Researcher: The target is a helix-turn-helix protein from Hyphomicrobiales, possibly just one domain of it: MTTAAQLAQWRDKAGVTPVQMAAAMGISPAIYADLEAGTLPIEPIHGVAAKWALLRIAVETHDGEIAAMDTELLQLVLAASRLIGRLGDTCG

The starting binder is an antibody Fv: VH: EVQLVESGGGLVQPGGSLRLSCAASGFTVYSNKIHWVRQAPGKGLEWVASISPFLGFISYADSVKGRFTISADTSKNTAYLQMNSLRAEDTAVYYCARADPLDPPRGLYPDYWGQGTLVTVSS VL: DIQMTQSPSSLSASVGDRVTITCRASQSIKNKLAWYQQKPGKAPKLLIYSASSLQSGVPSRFSGSRSGTDFTLTISSLQPEDFATYYCQQYKSLTSTFGQGTKVEIK

Here is the predicted structure of the unmutated complex.
Amino acid sequence: MTTAAQLAQWRDKAGVTPVQMAAAMGISPAIYADLEAGTLPIEPIHGVAAKWALLRIAVETHDGEIAAMDTELLQLVLAASRLIGRLGDTCG
Amino acid sequence: EVQLVESGGGLVQPGGSLRLSCAASGFTVYSNKIHWVRQAPGKGLEWVASISPFLGFISYADSVKGRFTISADTSKNTAYLQMNSLRAEDTAVYYCARADPLDPPRGLYPDYWGQGTLVTVSS
Amino acid sequence: DIQMTQSPSSLSASVGDRVTITCRASQSIKNKLAWYQQKPGKAPKLLIYSASSLQSGVPSRFSGSRSGTDFTLTISSLQPEDFATYYCQQYKSLTSTFGQGTKVEIK
Repeated sequence: MTTAAQLAQWRDKAGVTPVQMAAAMGISPAIYADLEAGTLPIEPIHGVAAKWALLRIAVETHDGEIAAMDTELLQLVLAASRLIGRLGDTCG
Repeated sequence: EVQLVESGGGLVQPGGSLRLSCAASGFTVYSNKIHWVRQAPGKGLEWVASISPFLGFISYADSVKGRFTISADTSKNTAYLQMNSLRAEDTAVYYCARADPLDPPRGLYPDYWGQGTLVTVSS
Repeated sequence: DIQMTQSPSSLSASVGDRVTITCRASQSIKNKLAWYQQKPGKAPKLLIYSASSLQSGVPSRFSGSRSGTDFTLTISSLQPEDFATYYCQQYKSLTSTFGQGTKVEIK
């Protein structure tokens, strides 16, 4: 479960501003600020958006450690990458 | 072949506005990062702004925040730099350049540059 | 913002000389540093990426190295076509920055 403290930690470690994090999550800066401050409850959809944002930032900066900050995200990305790699195993 | 062509430069008075265009071919602006980098006459390179449309990021140098706006029209495969409240110190050749964050072997640094367009801010 | 302090601002050298240019980052940028060459009236040309990786088509007399936050571009034997201005660029941060430049002039 994603918490307000976790959001703040991820954003700080990712080296992005609240506005940039909000953009990567696909939400308004005002909503993001309330989530990080703990004044708006964090729902499962916000946790999913935050993990999506970590992946986008990792790609934008070529810093895989950002995506590895969350074990669930890392495992899902590795599994998906292996499955996608099977498409390349088909000759022609 | 990768190409970037800047246009829209010219002479403008202080306080005026210009919009620069960066027409891209050989790659999609949507899936790439476009930088604007400027160089004042006889001076060094200064990074100005960047946009990564697919990844959802826009960034500005402190010297232009609030005055310049970077954008992209993915249907025209073109990036733009809207420059407002222009000052004499904005006089420079403006380059656009590409980086491909989705192609890890090529990296995040500008690897293809346009020829530049001159912006002169003078009364 | 990450500041890149480049030195020297200019130098004079002869063909065949070994030339060394340095950049210091104000904080860790890992290997996210590029070196560019620029000749008058031309756009910059990428020489080195990831601190030490040579861009395709760049002569092997160019090399890059890193020690902590200090980065070095070396030209092992200067050629006539190497007289130009050189810039470092950090691309670790979303707000990229360039060094001030080093003009390499013929002695």

How does it sit?

Modeller: Every structure and outcome here is a computed prediction, with no laboratory measurement behind it. H: and L: mark the heavy and light chains, each numbered sequentially, and unprefixed residues are the target's.

CDR-H2 lies against the target's helices, with H:Leu55 on Arg56, Val59 and Glu60, and H:Phe57 spanning Gln20, Ala24, Arg56, Ile57 and Glu60. Glu60 also takes a salt bridge from H:Lys33 and a hydrogen bond from H:Ser52. CDR-H3 and H:Lys33's light-chain neighbours cover the stretch that follows: H:Leu108 and L:Lys32 meet His62, and L:Lys30 pairs with Asp63 and Glu65.

Researcher: H:leucine 55 to arginine with H:phenylalanine 57 to threonine: good idea or bad idea for binding?

Modeller: Bad idea; predicted binding drops sharply, and the binder has no reliable placement. Both large hydrophobic side chains leave the helical surface, and a positive charge arrives where leucine lay against Arg56. Either could be responsible. The starting design remains the template.

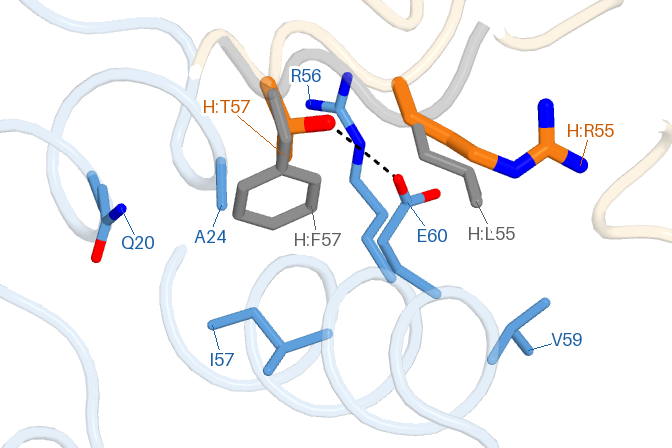
H:leucine 55 to arginine and H:phenylalanine 57 to threonine near Gln20, Arg56, Val59 and Glu60, with old side chains gray, new ones orange and target residues blue. Only one of the repeated predictions is pictured each time, with dashes for its possible hydrogen bonds; the description keeps to bonds found in a majority of the models.

Researcher: Does H:serine 59 to tyrosine with H:leucine 102 to isoleucine make a better binder?

Modeller: No, a worse one is predicted, and its position is uncertain. The serine hydrogen-bonded to Gln20, while the CDR-H3 leucine only grazed Val59. A tyrosine ring may be too bulky for the serine's place, but the two effects cannot be separated.

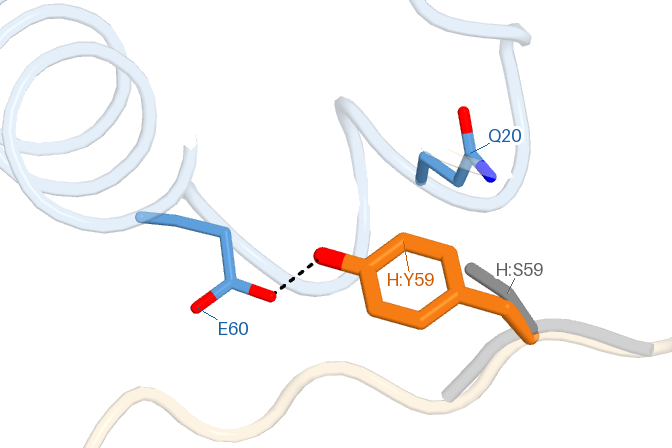
H:serine 59 to tyrosine, with Gln20 and Glu60.

Researcher: Is H:glycine 107 to arginine with H:leucine 108 to methionine harmful or helpful to the complex?

Modeller: Harmful, in the prediction, which settles on no dependable arrangement. The glycine sat at the edge of His62, and the leucine rested against Thr61 and His62. Two long, flexible side chains may crowd this part of CDR-H3.

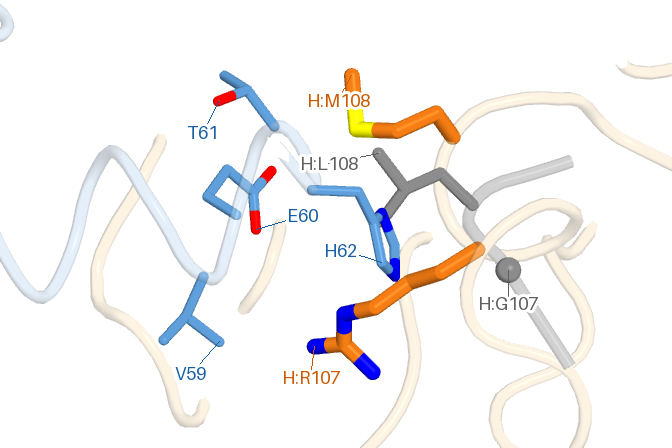
H:glycine 107 to arginine and H:leucine 108 to methionine, with Thr61 and His62.

Researcher: What about H:glycine 56 to alanine, good idea or bad?

Modeller: Good idea; predicted affinity rises a lot, and this variant becomes the template. Glycine brushed Ala23 and Arg56, and alanine adds only a light touch on Ala24. Its neighbours shift, though. H:Phe54 reaches Trp52, and H:Phe57 trades Ala24 and Arg56 for Val16, while L:Leu94 leaves Glu60. The methyl group probably restricts CDR-H2 and seats it differently.

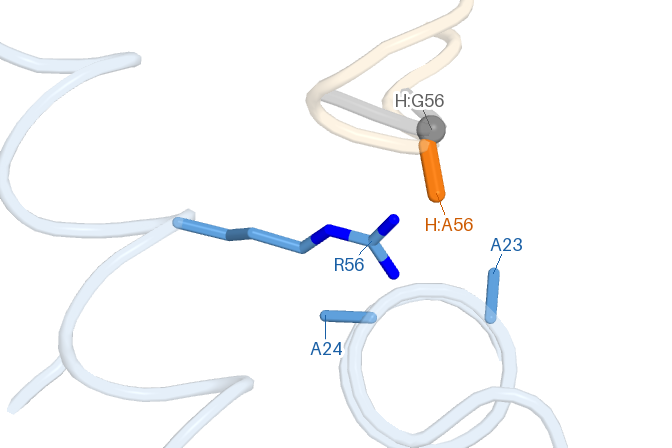
H:glycine 56 to alanine, with Ala23, Ala24 and Arg56.

Researcher: Do H:proline 101 to isoleucine and L:leucine 94 to isoleucine improve the binder?

Modeller: Yes, they are predicted to, and both join the template. H:Ile101 keeps proline's backbone hydrogen bond to His62 and also leans on Glu60, whose side chain has a nonpolar stem. In CDR-L3, L:Ile94 meets Thr61 as the leucine did, and elsewhere H:Phe54 loses Trp52. The added Glu60 contact is a plausible cause, but neither change is seen alone.

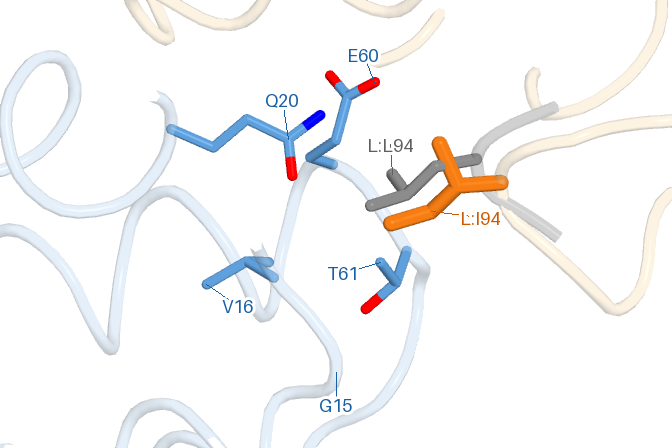
L:leucine 94 to isoleucine, with Val16, Glu60 and Thr61.

Researcher: Is H:phenylalanine 57 to leucine harmful or helpful?

Modeller: Very harmful, by the prediction, which can no longer place the binder with confidence. The ring lay across Val16, Gln20 and Glu60. Leucine is hydrophobic too, so the site seems to need the reach and flat face of the ring. That also fits the earlier loss with threonine here.

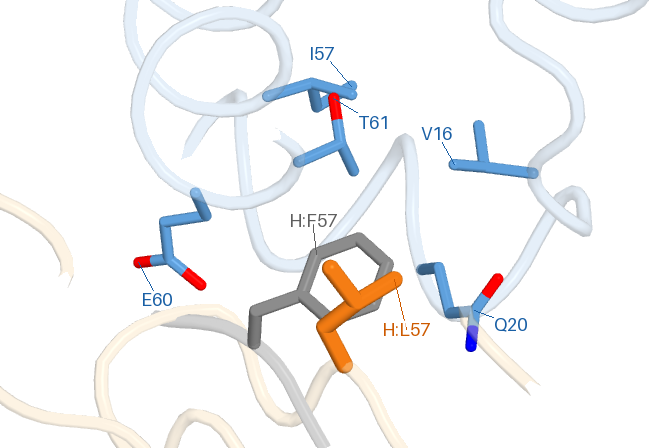
H:phenylalanine 57 to leucine, with Val16, Gln20 and Glu60.

Researcher: Is L:tyrosine 91 to leucine a good idea?

Modeller: It is; predicted affinity rises, and the change is carried forward. Neither side chain holds a lasting contact with the target, so the effect looks indirect. L:Lys32 gains a hydrogen bond to the Thr61 backbone and settles against His62, and H:Lys33 lies against Glu60, while H:Leu108 and L:Ile94 let go of Thr61. A smaller CDR-L3 residue may give neighbouring loops room to adjust.

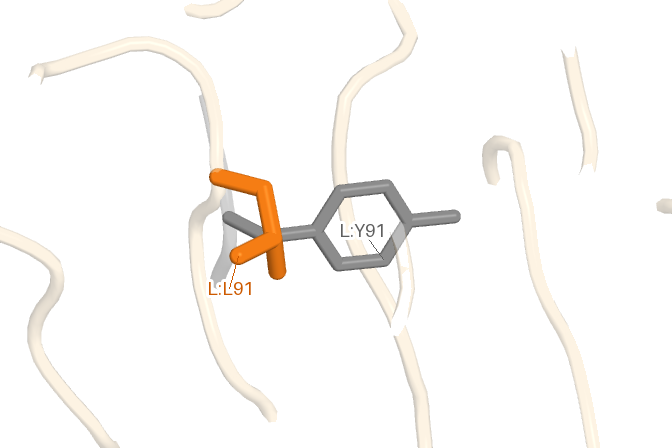
L:tyrosine 91 to leucine, with no target residue close enough to show.

Researcher: Does H:leucine 55 to phenylalanine with H:leucine 108 to isoleucine give a better binder?

Modeller: No, a much worse one in the prediction. H:Phe55 still covers Arg56, Val59 and Glu60, H:Ile108 still meets His62, and H:Ser59 even regains its hydrogen bond to Gln20. These contacts don't explain the drop, though either new shape could fit less well.

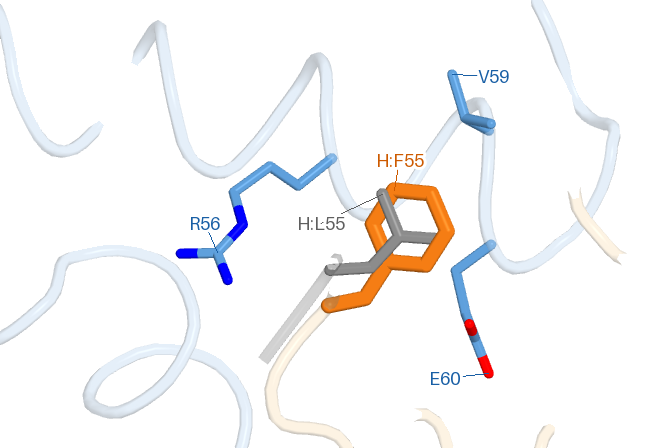
H:leucine 55 to phenylalanine, with Arg56, Val59 and Glu60.

Researcher: Does H:proline 53 to histidine harm or help the complex?

Modeller: It is predicted to harm it. Neither residue steadily contacts the target, but H:Phe57 returns to Ala24 and Arg56, and H:Leu108 to Thr61. L:Lys32 loses its bond to Thr61, and L:Ile94 loses the contact it has made with Val16. Proline's rigid ring probably helps hold CDR-H2 in shape.

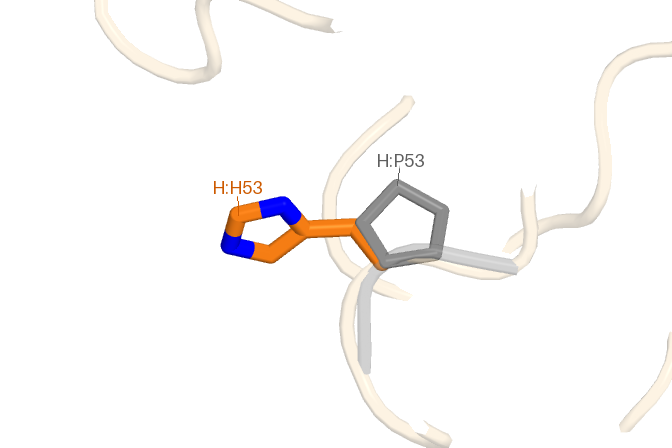
H:proline 53 to histidine, with no target residue within range.

Researcher: And H:aspartate 103 to asparagine, good idea or bad?

Modeller: Neither, really. Predicted binding holds steady, and the template keeps aspartate. Both side chains just skim His62, so the charge at this CDR-H3 position seems to matter little.

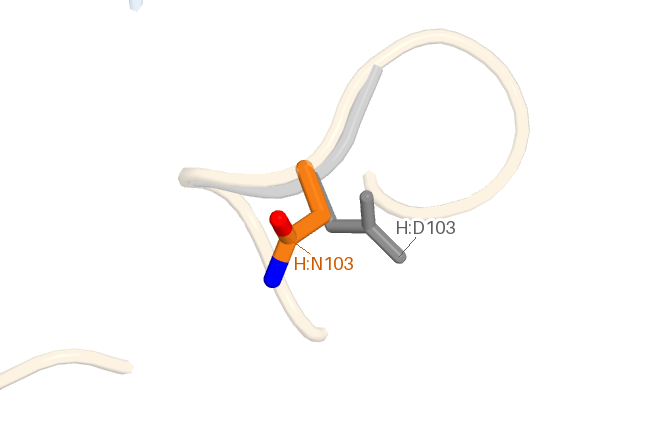
H:aspartate 103 to asparagine, shown without target residues because none is near enough.

Researcher: Does H:leucine 55 to isoleucine make it a better binder?

Modeller: No, the prediction is worse. Isoleucine meets the same Arg56, Val59 and Glu60, and L:Ile94 picks up Thr61, so no lost contact accounts for it. With size and hydrophobicity matched, shape is the likely cause: isoleucine branches closer to the backbone, which may suit this loop less.

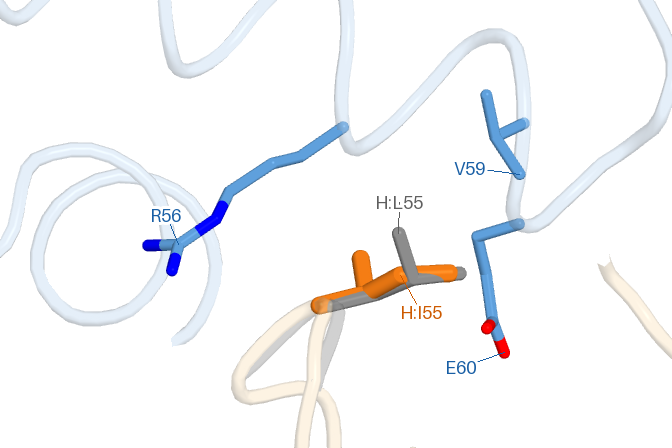
H:leucine 55 to isoleucine, with Arg56, Val59 and Glu60.

Researcher: Is H:alanine 56 to glycine harmful or helpful now?

Modeller: Harmful, as modelled. The light touch on Ala24 goes, and H:Phe57 swings from Val16 back to Ala24 and Arg56. H:Leu55 gains a backbone hydrogen bond to Arg56, but L:Lys32 loses Thr61 and L:Ile94 loses Val16. This reversal supports the idea that the methyl group positions the loop.

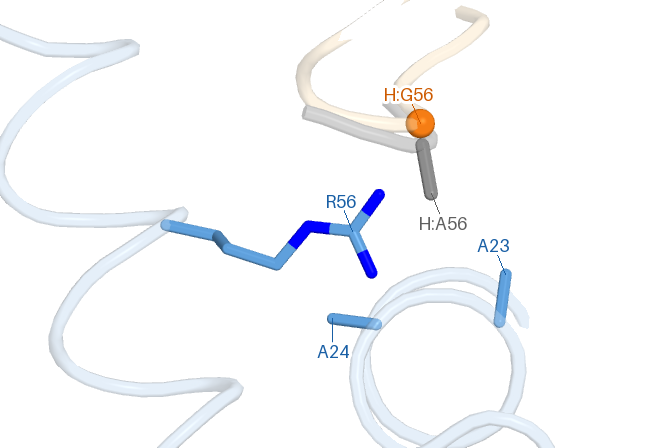
H:alanine 56 to glycine, with Ala23, Ala24 and Arg56.

Researcher: H:phenylalanine 54 to leucine with H:glycine 107 to phenylalanine: good idea or bad?

Modeller: Bad idea; predicted binding falls steeply. H:Leu54 keeps the backbone hydrogen bond to Arg56, and H:Phe107 presses against Val59 and His62, where glycine hardly reached. However, H:Ile101 loses both Glu60 and its bond to His62, and H:Pro104 comes off His62. The new ring may displace the rest of CDR-H3, although losing the ring at H:54 could contribute.

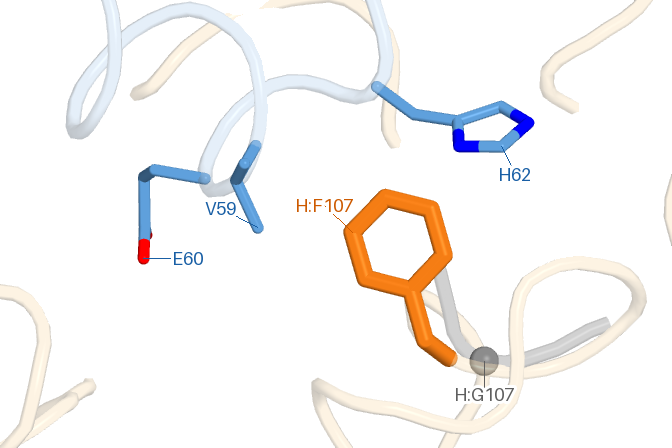
H:glycine 107 to phenylalanine, with Val59, Glu60 and His62.

Researcher: Do H:leucine 55 to tyrosine and L:lysine 30 to aspartate make a better binder?

Modeller: No, a far worse one is predicted. Tyrosine fails to hold leucine's place on Arg56, Val59 and Glu60. Aspartate gives up the salt bridges to Asp63 and Glu65 and puts a like charge beside Asp63. CDR-H2 also loses Val16 and its backbone bonds to Arg56 and Gln20. L:Lys92 pairs with Asp63 instead, apparently without making up the loss, and either change could be to blame.

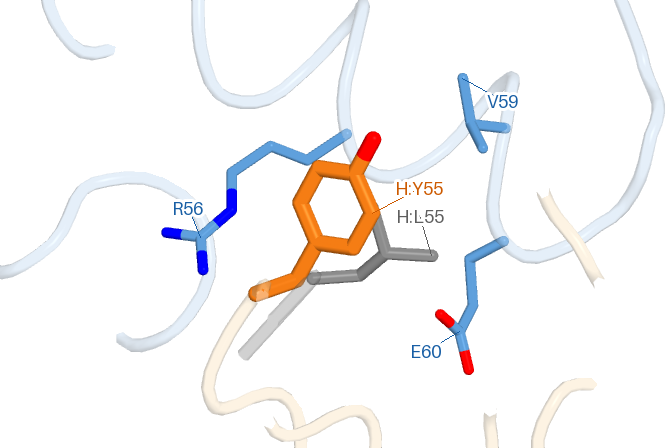
H:leucine 55 to tyrosine, with Arg56, Val59 and Glu60.

Researcher: Is H:isoleucine 58 to proline with H:isoleucine 101 to proline harmful or helpful?

Modeller: Very harmful, the prediction says. H:Ile58 made a backbone hydrogen bond to Gln20, which disappears with proline, a residue with no amide hydrogen. H:Pro101 only skirts Val59 and His62, whereas isoleucine touched Glu60 and bonded to His62. H:Leu55 also leaves Val59, and H:Phe57 slides from Val16 and Glu60 to Ala23. The starting design accommodates H:Pro101, so I suspect H:Pro58 adds damage of its own.

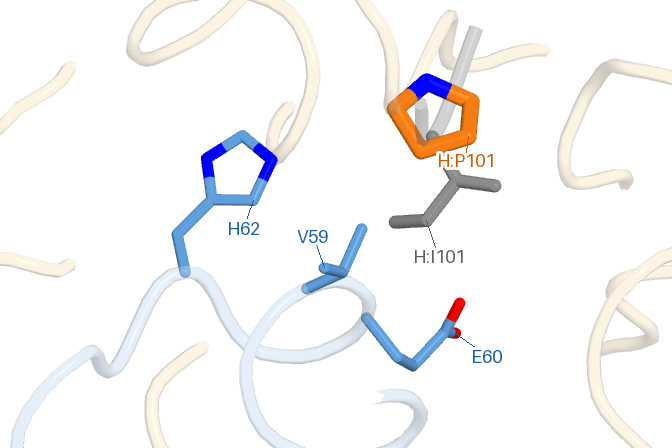
H:isoleucine 101 to proline, with Val59, Glu60 and His62.

Researcher: Is L:lysine 30 to isoleucine a good idea or a bad one?

Modeller: Neither; predicted binding is about the same, so lysine stays. The salt bridges to Asp63 and Glu65 vanish, and isoleucine makes no lasting contact. H:Ser59 bonds to Gln20, while L:Ile94 leaves Val16. Salt bridges exposed to water often contribute little, which may apply here. The earlier drop with aspartate therefore more likely reflects repulsion or the accompanying tyrosine.

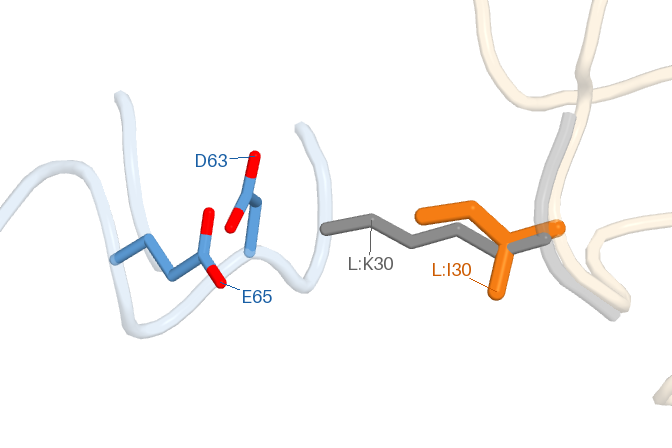
L:lysine 30 to isoleucine, with Asp63 and Glu65.

Researcher: Does H:leucine 108 to tyrosine make a better binder?

Modeller: No, a worse one in the prediction. Tyrosine keeps leucine's contact with His62, spreads onto Thr61 and hydrogen-bonds to its backbone. Yet H:Ile101 loses Glu60, L:Lys30 loses Glu65 and L:Ile94 loses Val16. The ring seems to gain its contacts at the expense of the wider fit.

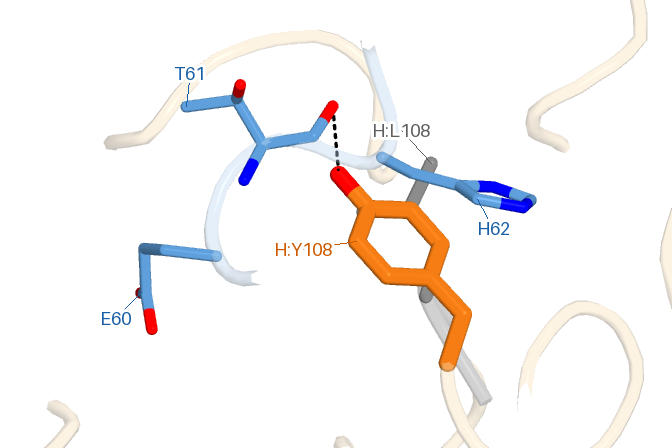
H:leucine 108 to tyrosine, with Glu60, Thr61 and His62.

Researcher: Which design comes out best overall?

Modeller: The template carrying H:glycine 56 to alanine, H:proline 101 to isoleucine, L:leucine 94 to isoleucine and L:tyrosine 91 to leucine. It is predicted to bind far better than the start, with a confidently modelled interface.

Its sequence is: VH: EVQLVESGGGLVQPGGSLRLSCAASGFTVYSNKIHWVRQAPGKGLEWVASISPFLAFISYADSVKGRFTISADTSKNTAYLQMNSLRAEDTAVYYCARADILDPPRGLYPDYWGQGTLVTVSS VL: DIQMTQSPSSLSASVGDRVTITCRASQSIKNKLAWYQQKPGKAPKLLIYSASSLQSGVPSRFSGSRSGTDFTLTISSLQPEDFATYYCQQLKSITSTFGQGTKVEIK

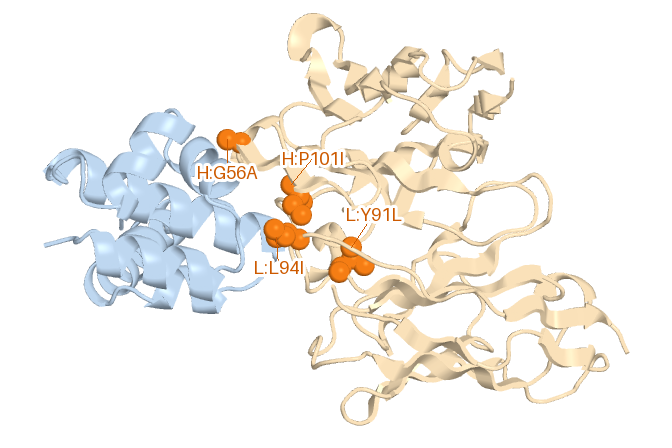
The whole final complex, with the target pale blue, the binder pale orange and side chains that differ from the start as orange spheres.

Researcher: So what does this target want from a binder?

Modeller: The predictions favor a closely shaped CDR-H2 against the helices: leucine at H:55 on Arg56, Val59 and Glu60, and phenylalanine at H:57 across Val16, Gln20 and Glu60. H:Pro53 and H:Ala56 appear to position them, and backbone bonds from H:Phe54 and H:Ile58 reach Arg56 and Gln20.

Glu60 is central, with H:Lys33 and H:Ser52 as polar partners and H:Ile101 alongside. His62 is held by H:Ile101, H:Pro104, H:Leu108 and L:Lys32. In CDR-L3, leucine is favored over tyrosine at L:91, and L:Ile94 rests on Val16. The charges at L:30 and H:103 each look dispensable.

The predictions argue against reshaping H:Leu55, shrinking H:Phe57 or putting tyrosine at H:108. On weaker evidence from paired changes, they also discourage bulk at H:59 or H:107, proline at H:58 and a negative charge facing Asp63.